# Nanobody mutations against a cyanophage Pam3 gp18 domain protein

The target is the cyanophage baseplate Pam3 plug gp18 domain-containing protein.

Target sequence: MSDVIVVASDRAEHTIRKRLDGVPYRVHLQWNTRAEHWTLGLALDDGTVLFDGAALRVGHDMLRQYVGASFPPGAIVAVDTSGRKRDPGRYDLTNGRVQIVYLTAAEVAAAGGD

Starting nanobody, numbered sequentially along the chain: QVQLVQSGGGLVQAGGSLRLSCAASVRISPAYLLGWYRQAPGKQRELVADIFNEIVIYYADSGKGRFTISRDNAKNTVYLQMNRLKPEDTAVYYCHADNVLRPGVEAWGQGTQVTVSS

The predicted pose of the binder on its target:
């Protein structure tokens, strides 16, 4: 079942614990003031960093380039609720214009089969 | 290609309710963001509500608390339940499907008029 990675405050940095396909991970979100974009990172629940600093872009599977048993088998996608498909600005994760969603492995497989 | 067919619009008095339906021609995969937009005369099309799979993503403030989006996966249908309708809700309503894993893959319904009289 897909899930939303909820950003609960206007802080410039968040670490959010989430189960992705049943496995606990730490999702790291950070606003890069110089580049004017959010970055996303992922770590195992024990703190082992898998990747960090990836620019958060609407309509892209943030996990596409990462392969291996430690990575979640689904997809992480930023969704622009305004329909404009613009990457999130500083406050767009909390105001709800952009929401980060995890698609499970089963959901990705079903989408590829369509 | 996904094709969307809408039903359920019409004329209703203020305070009344309508349920809009949007049926897909084929099975809609879990990768689709489904939504309802509306466009009143002289105004730009605006997002009313979005649902991703079975997770409600967004409600516009203008309909929050009065409108409910839902999805029936067995019927490949998305609904917008509109309660306590106001004349300001008068618009053409459109359903929309957007594939979040394949940029540019989207479909729109044909539109349905909702008219709320005082």
């Amino acid at each position: 079942m897909s899930d939303v990675i909820v950003v609960a405050s206007d802080r410039a940095e968040h670490t959010i614990r989430k189960r992705l396909d049943g496995v606990p991970y730490r999702v790291h979100l950070q606003w890069n003031t110089r580049a004017e974009h959010w970055t996303l990172g992922l770590a195992l629940d024990d703190g082992t960093v898998l990747f960090d600093g990836a620019a958060l872009r609407v309509g892209h599977d943030m996990l596409r380039q990462y392969v291996g048993a430690s990575f979640p088998p689904g997809a992480i996608v930023a969704v622009d609720t305004s329909g404009r498909k613009r990457d999130p600005g500083r406050y767009d994760l909390t105001n709800g214009r952009v929401q980060i969603v995890y698609l499970t492995a089963a959901e990705v497989a079903a989408a590829g089969g369509d | 290609q996904v094709q969307l067919v809408q039903s359920g619009g019409g004329l209703v008095q203020a305070g009344g309710s309508l349920r809009l339906s949007c049926a897909a021609s084929v099975r809609i995969s879990p990768a689709y963001l489904l939504g309802w937009y509306r466009q009143a005369p002289g105004k730009q099309r605006e997002l009313v509500a979005d649902i991703f799979n079975e997770i409600v993503i967004y409600y516009a403030d203008s309909g929050k608390g009065r409108f409910t989006i839902s999805r029936d996966n067995a019927k490949n249908t998305v609904y917008l339940q509109m309660n306590r309708l106001k004349p300001e809700d008068t618009a053409v309503y459109y359903c929309h499907a957007d594939n979040v894993l394949r940029p540019g893959v989207e479909a729109w319904g044909q539109g349905t008029q909702v008219t709320v009289s005082s």

None of these binders has been made or tested, and all structures and binding effects are predictions.

## Step 1: position 52

The mutation is F to R at position 52 in CDR2, where the phenylalanine rests against target V101 and L103. Judged against the starting design, the variant's predicted hold is looser. No reliable binding pose emerges, probably because a charged side chain suits this hydrophobic patch poorly. The starting design stays.

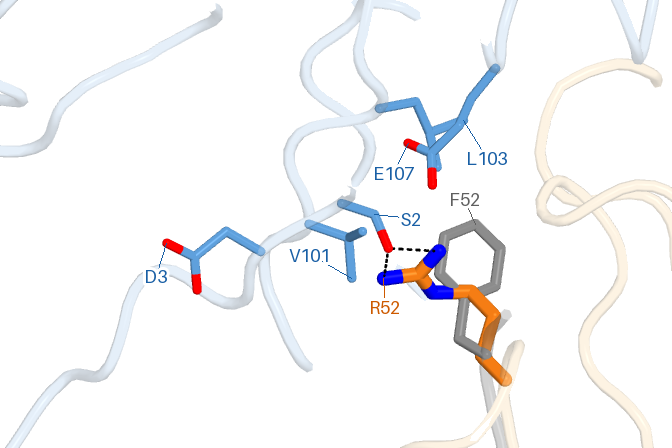
F to R at position 52 near target V101 and L103, with the old side chain gray, the new one orange and target residues blue. In every panel, a dashed line is a polar contact in that particular model; some don't hold up in repeat predictions, and the text doesn't count them.

## Step 2: position 100

V to T at position 100 alters a CDR3 residue lying against target V77 and V79. The binder's modelled hold is essentially unchanged. Threonine only grazes target G59, H60 and V77, so the valine's close fit may be dispensable. The mutation is not kept.

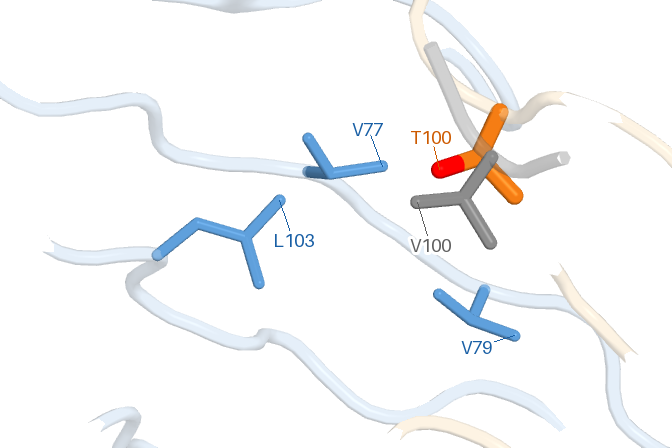
V to T at position 100, with target V77, V79 and L103.

## Step 3: positions 56 and 103

V to I at position 56 comes with P to G at position 103. The valine has no stable contact, and the proline brushes target G59.

Modelling suggests a large gain in affinity, and both mutations carry forward. I56 reaches target V4, T81 and Q99, while binder G103 forms a backbone hydrogen bond with target G59. Isoleucine adds nonpolar bulk and glycine supplies the backbone NH that proline lacks; either or both could explain the gain.

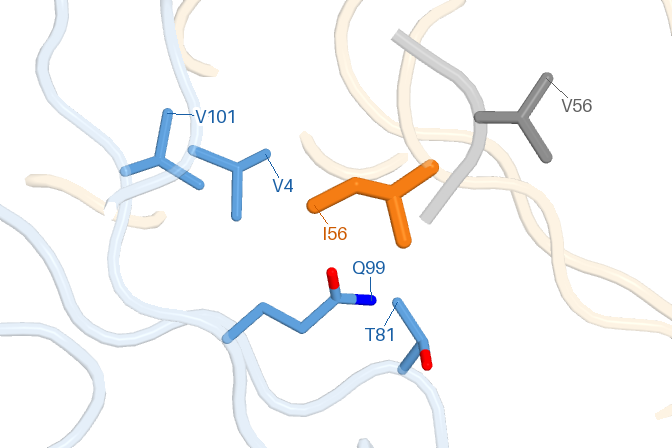
V to I at position 56, with target V4, T81, Q99 and V101.

## Step 4: positions 29 and 52

The mutations are S to G at position 29 and F to T at position 52. The serine meets target A111, and the phenylalanine covers target V79, V101 and L103. The pair is worth a look because it is predicted to impair binding severely. Glycine makes no lasting contact and threonine only skims target V79, suggesting that the smaller residues leave too much surface uncovered. Both are dropped.

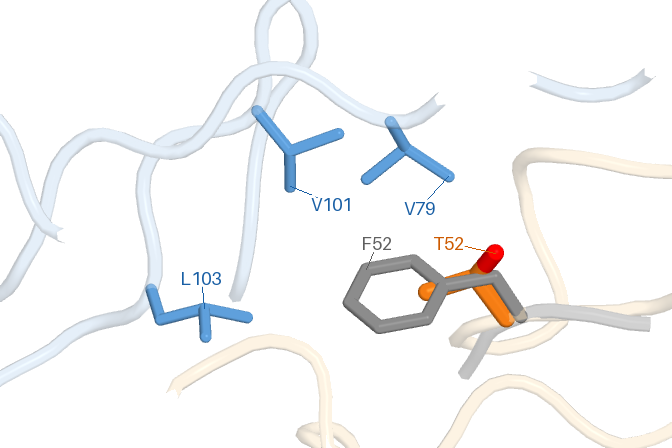
F to T at position 52, with target V79, V101 and L103.

## Step 5: positions 31, 53 and 56

This step combines A to M at position 31, N to S at position 53 and I to S at position 56. On the target, the alanine grazes L103 and A111, the asparagine hydrogen-bonds to S2 and E107, and the isoleucine contacts V4, T81 and Q99.

Set against the best design so far, predicted binding is far inferior, and the variant is discarded. The model cannot place it reliably. Losing the isoleucine's hydrophobic surface is one possible cause.

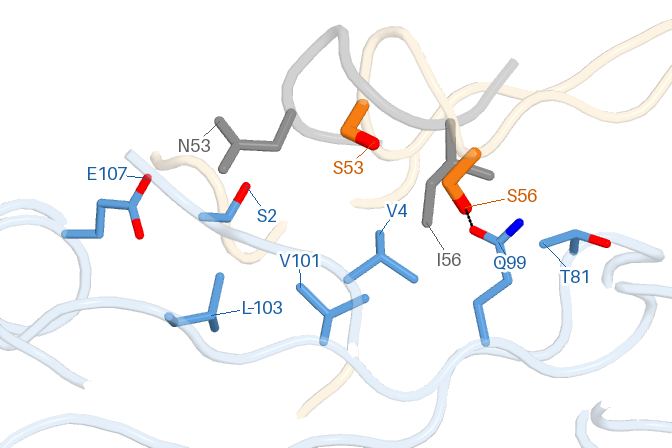
I to S at position 56 and N to S at position 53, with target S2, V4, T81, Q99 and E107.

## Step 6: positions 52 and 106

F to Y at position 52 accompanies E to Q at position 106. The phenylalanine covers target V79, V101 and L103, and the glutamate forms a salt bridge with target K85.

The predicted hold is much looser, so neither is kept. Tyrosine retains only target V101, and glutamine hardly reaches target K85. The added hydroxyl, the lost charge or both may be responsible.

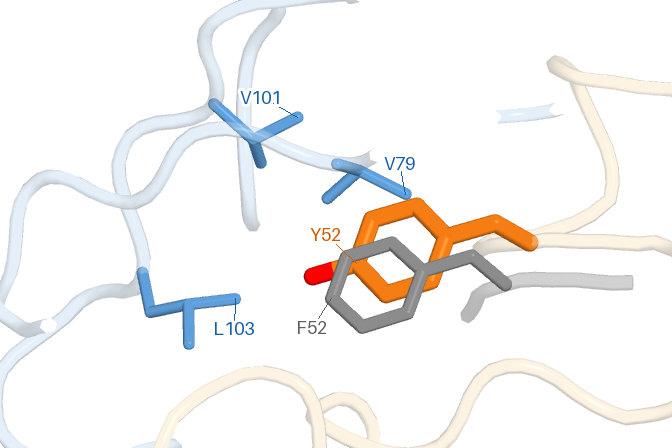
F to Y at position 52, with target V79, V101 and L103.

## Step 7: positions 98, 102 and 103

The mutations are D to G at position 98, R to S at position 102 and G to L at position 103. The old residues respectively form a salt bridge with target K85 and hydrogen bonds with the backbone of target G113 and G59.

The modelled hold loosens, and the variant is set aside. Leucine gains contact with target V58, G59 and K85, but this apparently cannot offset losing those polar interactions.

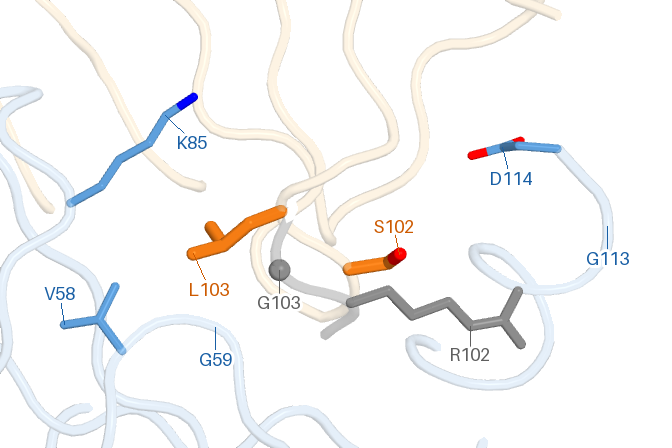
G to L at position 103 and R to S at position 102, with target V58, G59, K85 and G113.

## Step 8: positions 30, 52 and 103

P to E at position 30 joins F to Y at position 52 and G to P at position 103. The proline sits against target E107 and A110, the phenylalanine covers the hydrophobic patch, and the glycine bonds to target G59.

Modelling suggests a large loss of affinity, and none is retained. Binder E30 brings a like charge near target E107, tyrosine loses target L103, and proline forfeits the backbone bond. Each could contribute.

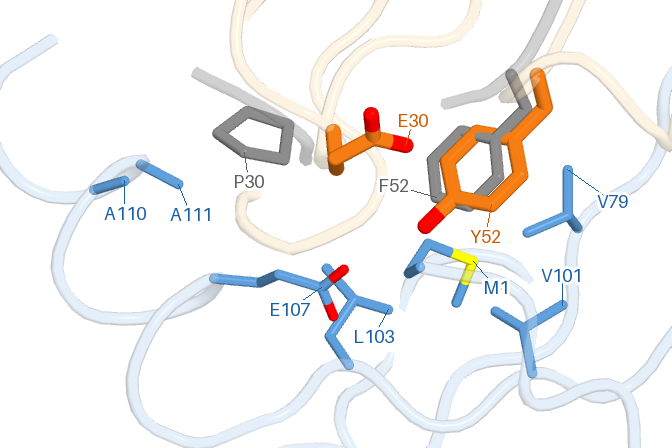
F to Y at position 52 and P to E at position 30, with target V79, V101, L103 and E107.

## Step 9: positions 53, 56 and 98

This step makes N to D at position 53, I to L at position 56 and D to T at position 98. On the target, the old residues respectively engage S2 and E107; V4, T81 and Q99; and K85.

The combination is notable because it hardly moves predicted binding, and it is not adopted. Binder D53 keeps the bond to target S2 but nears the negative E107, while leucine meets target V79 and Q99. Threonine has no stable contact, suggesting that the salt bridge from position 98 is not essential.

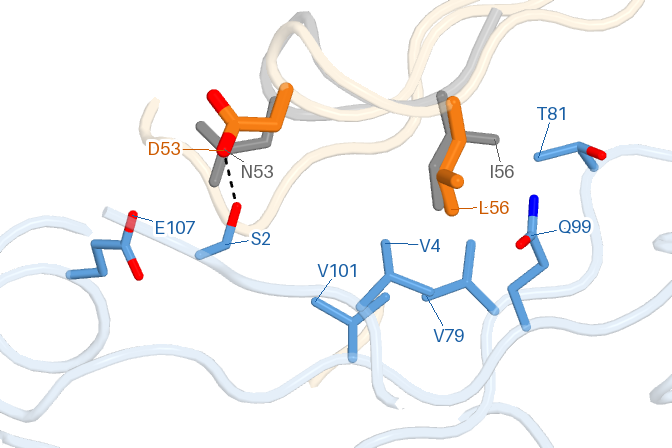
I to L at position 56 and N to D at position 53, with target S2, V79, Q99 and E107.

## Step 10: position 58

Y to N at position 58 replaces a CDR2 residue that only brushes target T81. Set against the best design so far, predicted binding is superior, and the mutation is kept. Asparagine nestles against target T81 and hydrogen-bonds to its backbone, which a short amide may reach more easily than a bulky ring. Binder R27 also gains a bond to the backbone of target A110.

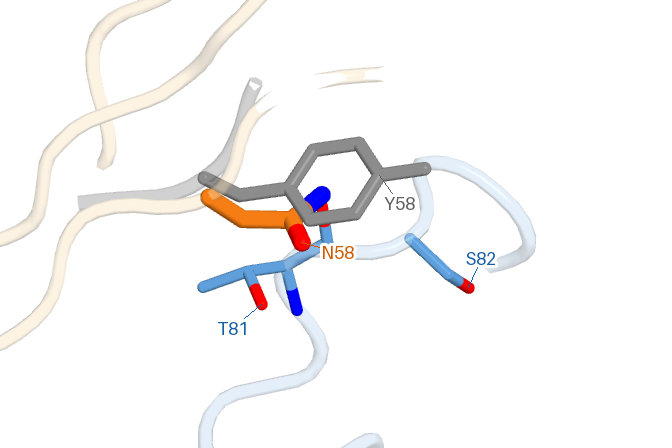
Y to N at position 58, with target T81 and S82.

## Step 11: positions 52, 98 and 104

The mutations are F to L at position 52, D to I at position 98 and G to E at position 104. The phenylalanine covers target V79, V101 and L103, the aspartate pairs with target K85, and the glycine has no stable contact.

The predicted hold is firmer, and all three carry forward. Leucine lightly touches target V101 and L103, isoleucine lies against target K85, and glutamate grazes that lysine. Binder framework residue Y37 gains hydrogen bonds to the backbone of target T81 and G83. A better fit along this loop may explain the gain, though no single mutation can be credited.

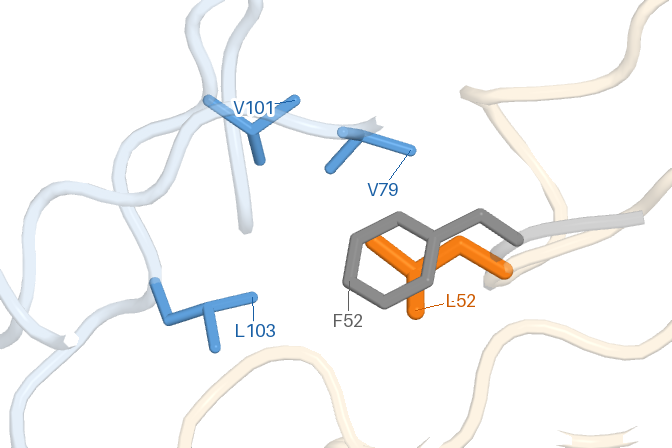
F to L at position 52, with target V79, V101 and L103.

## Step 12: positions 55 and 101

I to V at position 55 comes with L to Q at position 101. The isoleucine contacts target M1, and the leucine meets target D61 and L103.

The modelled hold loosens, and both are dropped. Valine shifts to target S2, while glutamine adds target A75 and V77. These nonpolar neighbours may suit an amide poorly, and binder Y37 also loses its backbone bonds.

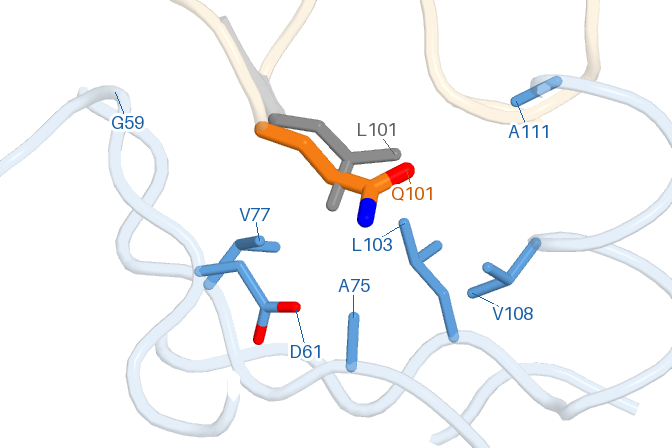
L to Q at position 101, with target D61, A75, V77 and L103.

## Step 13: position 50

D to R at position 50 changes a residue resting against target T81. Modelling suggests a loss of affinity, so the aspartate stays. Arginine bonds to the backbone of target D80, but binder Y37 and R45 lose their bonds to target T81 and R84. The longer side chain may disturb the framework's fit.

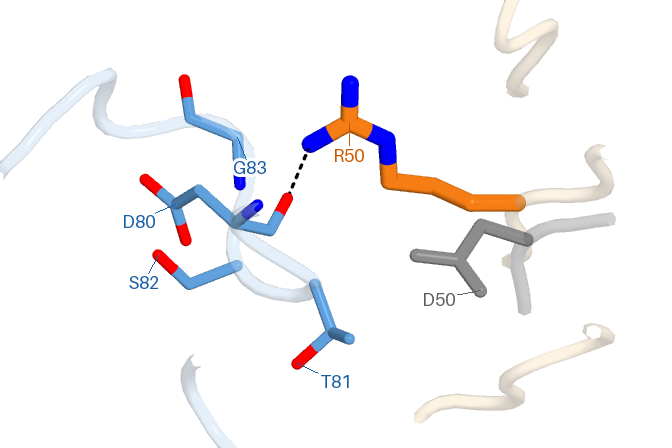
D to R at position 50, with target D80, T81, S82 and G83.

## Step 14: positions 58, 102 and 106

This step combines N to L at position 58, R to N at position 102 and E to D at position 106. On the target, the asparagine now hydrogen-bonds to Q99, the arginine brushes G59, and the glutamate lies along K85 in a salt bridge.

The set deserves attention because it is predicted to impair binding greatly; it is discarded. Leucine touches target T81 but cannot replace the hydrogen bond, and aspartate keeps the salt bridge without the close packing. Either loss may matter, while binder N102 still only brushes target G59.

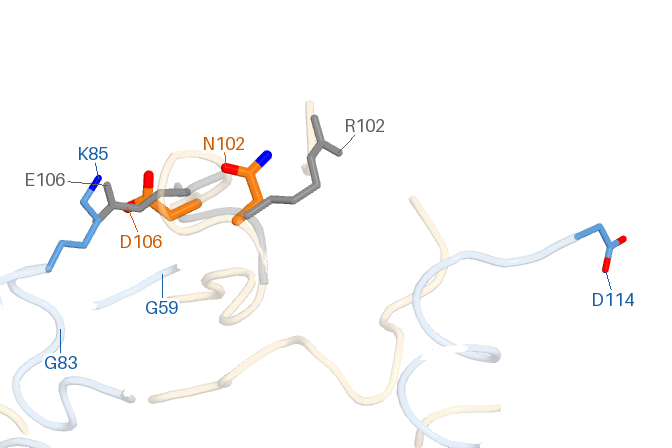
E to D at position 106 and R to N at position 102, with target G59 and K85.

## Step 15: positions 33 and 101

L to A at position 33 accompanies L to F at position 101. The first leucine contacts target V79, and the second target D61 and L103.

Set against the best design so far, predicted binding is far inferior, and both leucines stay. No dependable pose is found; alanine may leave a gap, or phenylalanine may crowd its site.

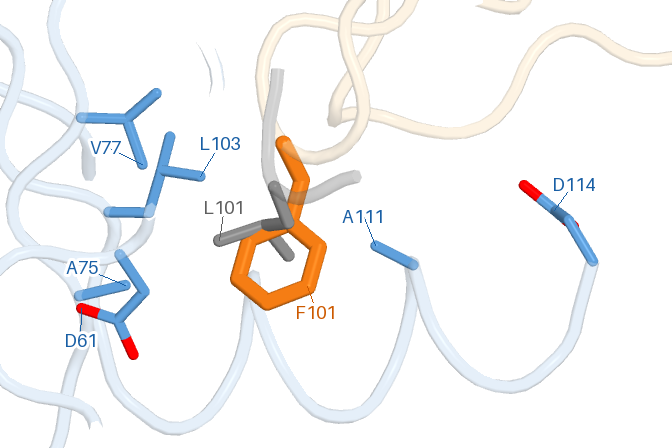
L to F at position 101, with target D61, A75, V77 and L103.

## Step 16: position 29

S to K at position 29 replaces a CDR1 residue that touches target A111 and hydrogen-bonds to target D114. The predicted hold is much looser, and the serine stays.

Lysine forms a salt bridge with target D114 and bonds to the backbone of target A111, so local contacts do not explain the result. Elsewhere, binder Y37, R45 and W108 lose contacts with target T81, R84 and G83, hinting at a shifted fit.

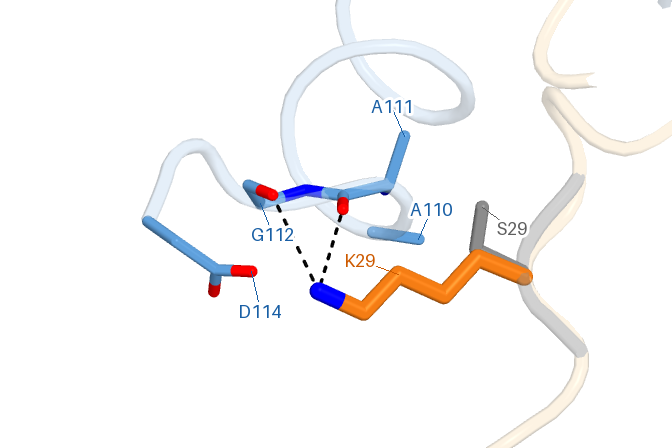
S to K at position 29, with target A111 and D114.

## What the predictions favor

The best design comes from step 11 and is predicted to bind far better than the start. It carries L52, I56, N58, I98, G103 and E104.

Final sequence: QVQLVQSGGGLVQAGGSLRLSCAASVRISPAYLLGWYRQAPGKQRELVADILNEIIINYADSGKGRFTISRDNAKNTVYLQMNRLKPEDTAVYYCHAINVLRGEVEAWGQGTQVTVSS

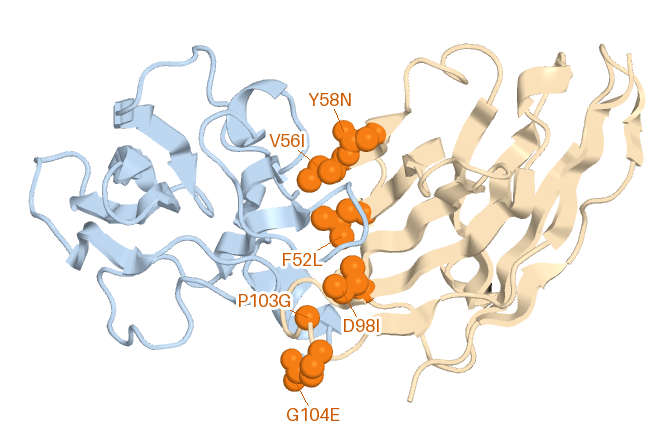
The final complex, with the target pale blue, the binder pale orange and side chains that differ from the start as orange spheres.

Across the target's hydrophobic strands, the predictions favor medium-sized nonpolar side chains: binder L33 on target V79, binder I56 on target V4 and V101, and binder L101 on target L103. Position 52 accommodates leucine or phenylalanine, while position 100 tolerates valine or threonine.

Around this patch, they favor compact residues: binder S29 and P30 at the target's helix, binder N58 near target T81 and Q99, and binder G103 bonding to target G59. Binder E106 pairs with target K85, whereas position 98 needs no charge. Framework Y37 and R45 bond to the target loop spanning T81 to R84, and several variants with weaker predicted binding disturb those bonds.

The predictions argue against arginine at positions 50 and 52 and lysine at position 29, even where a new bond forms. Tyrosine or threonine at position 52 also looks unfavorable, though each appears only alongside other mutations.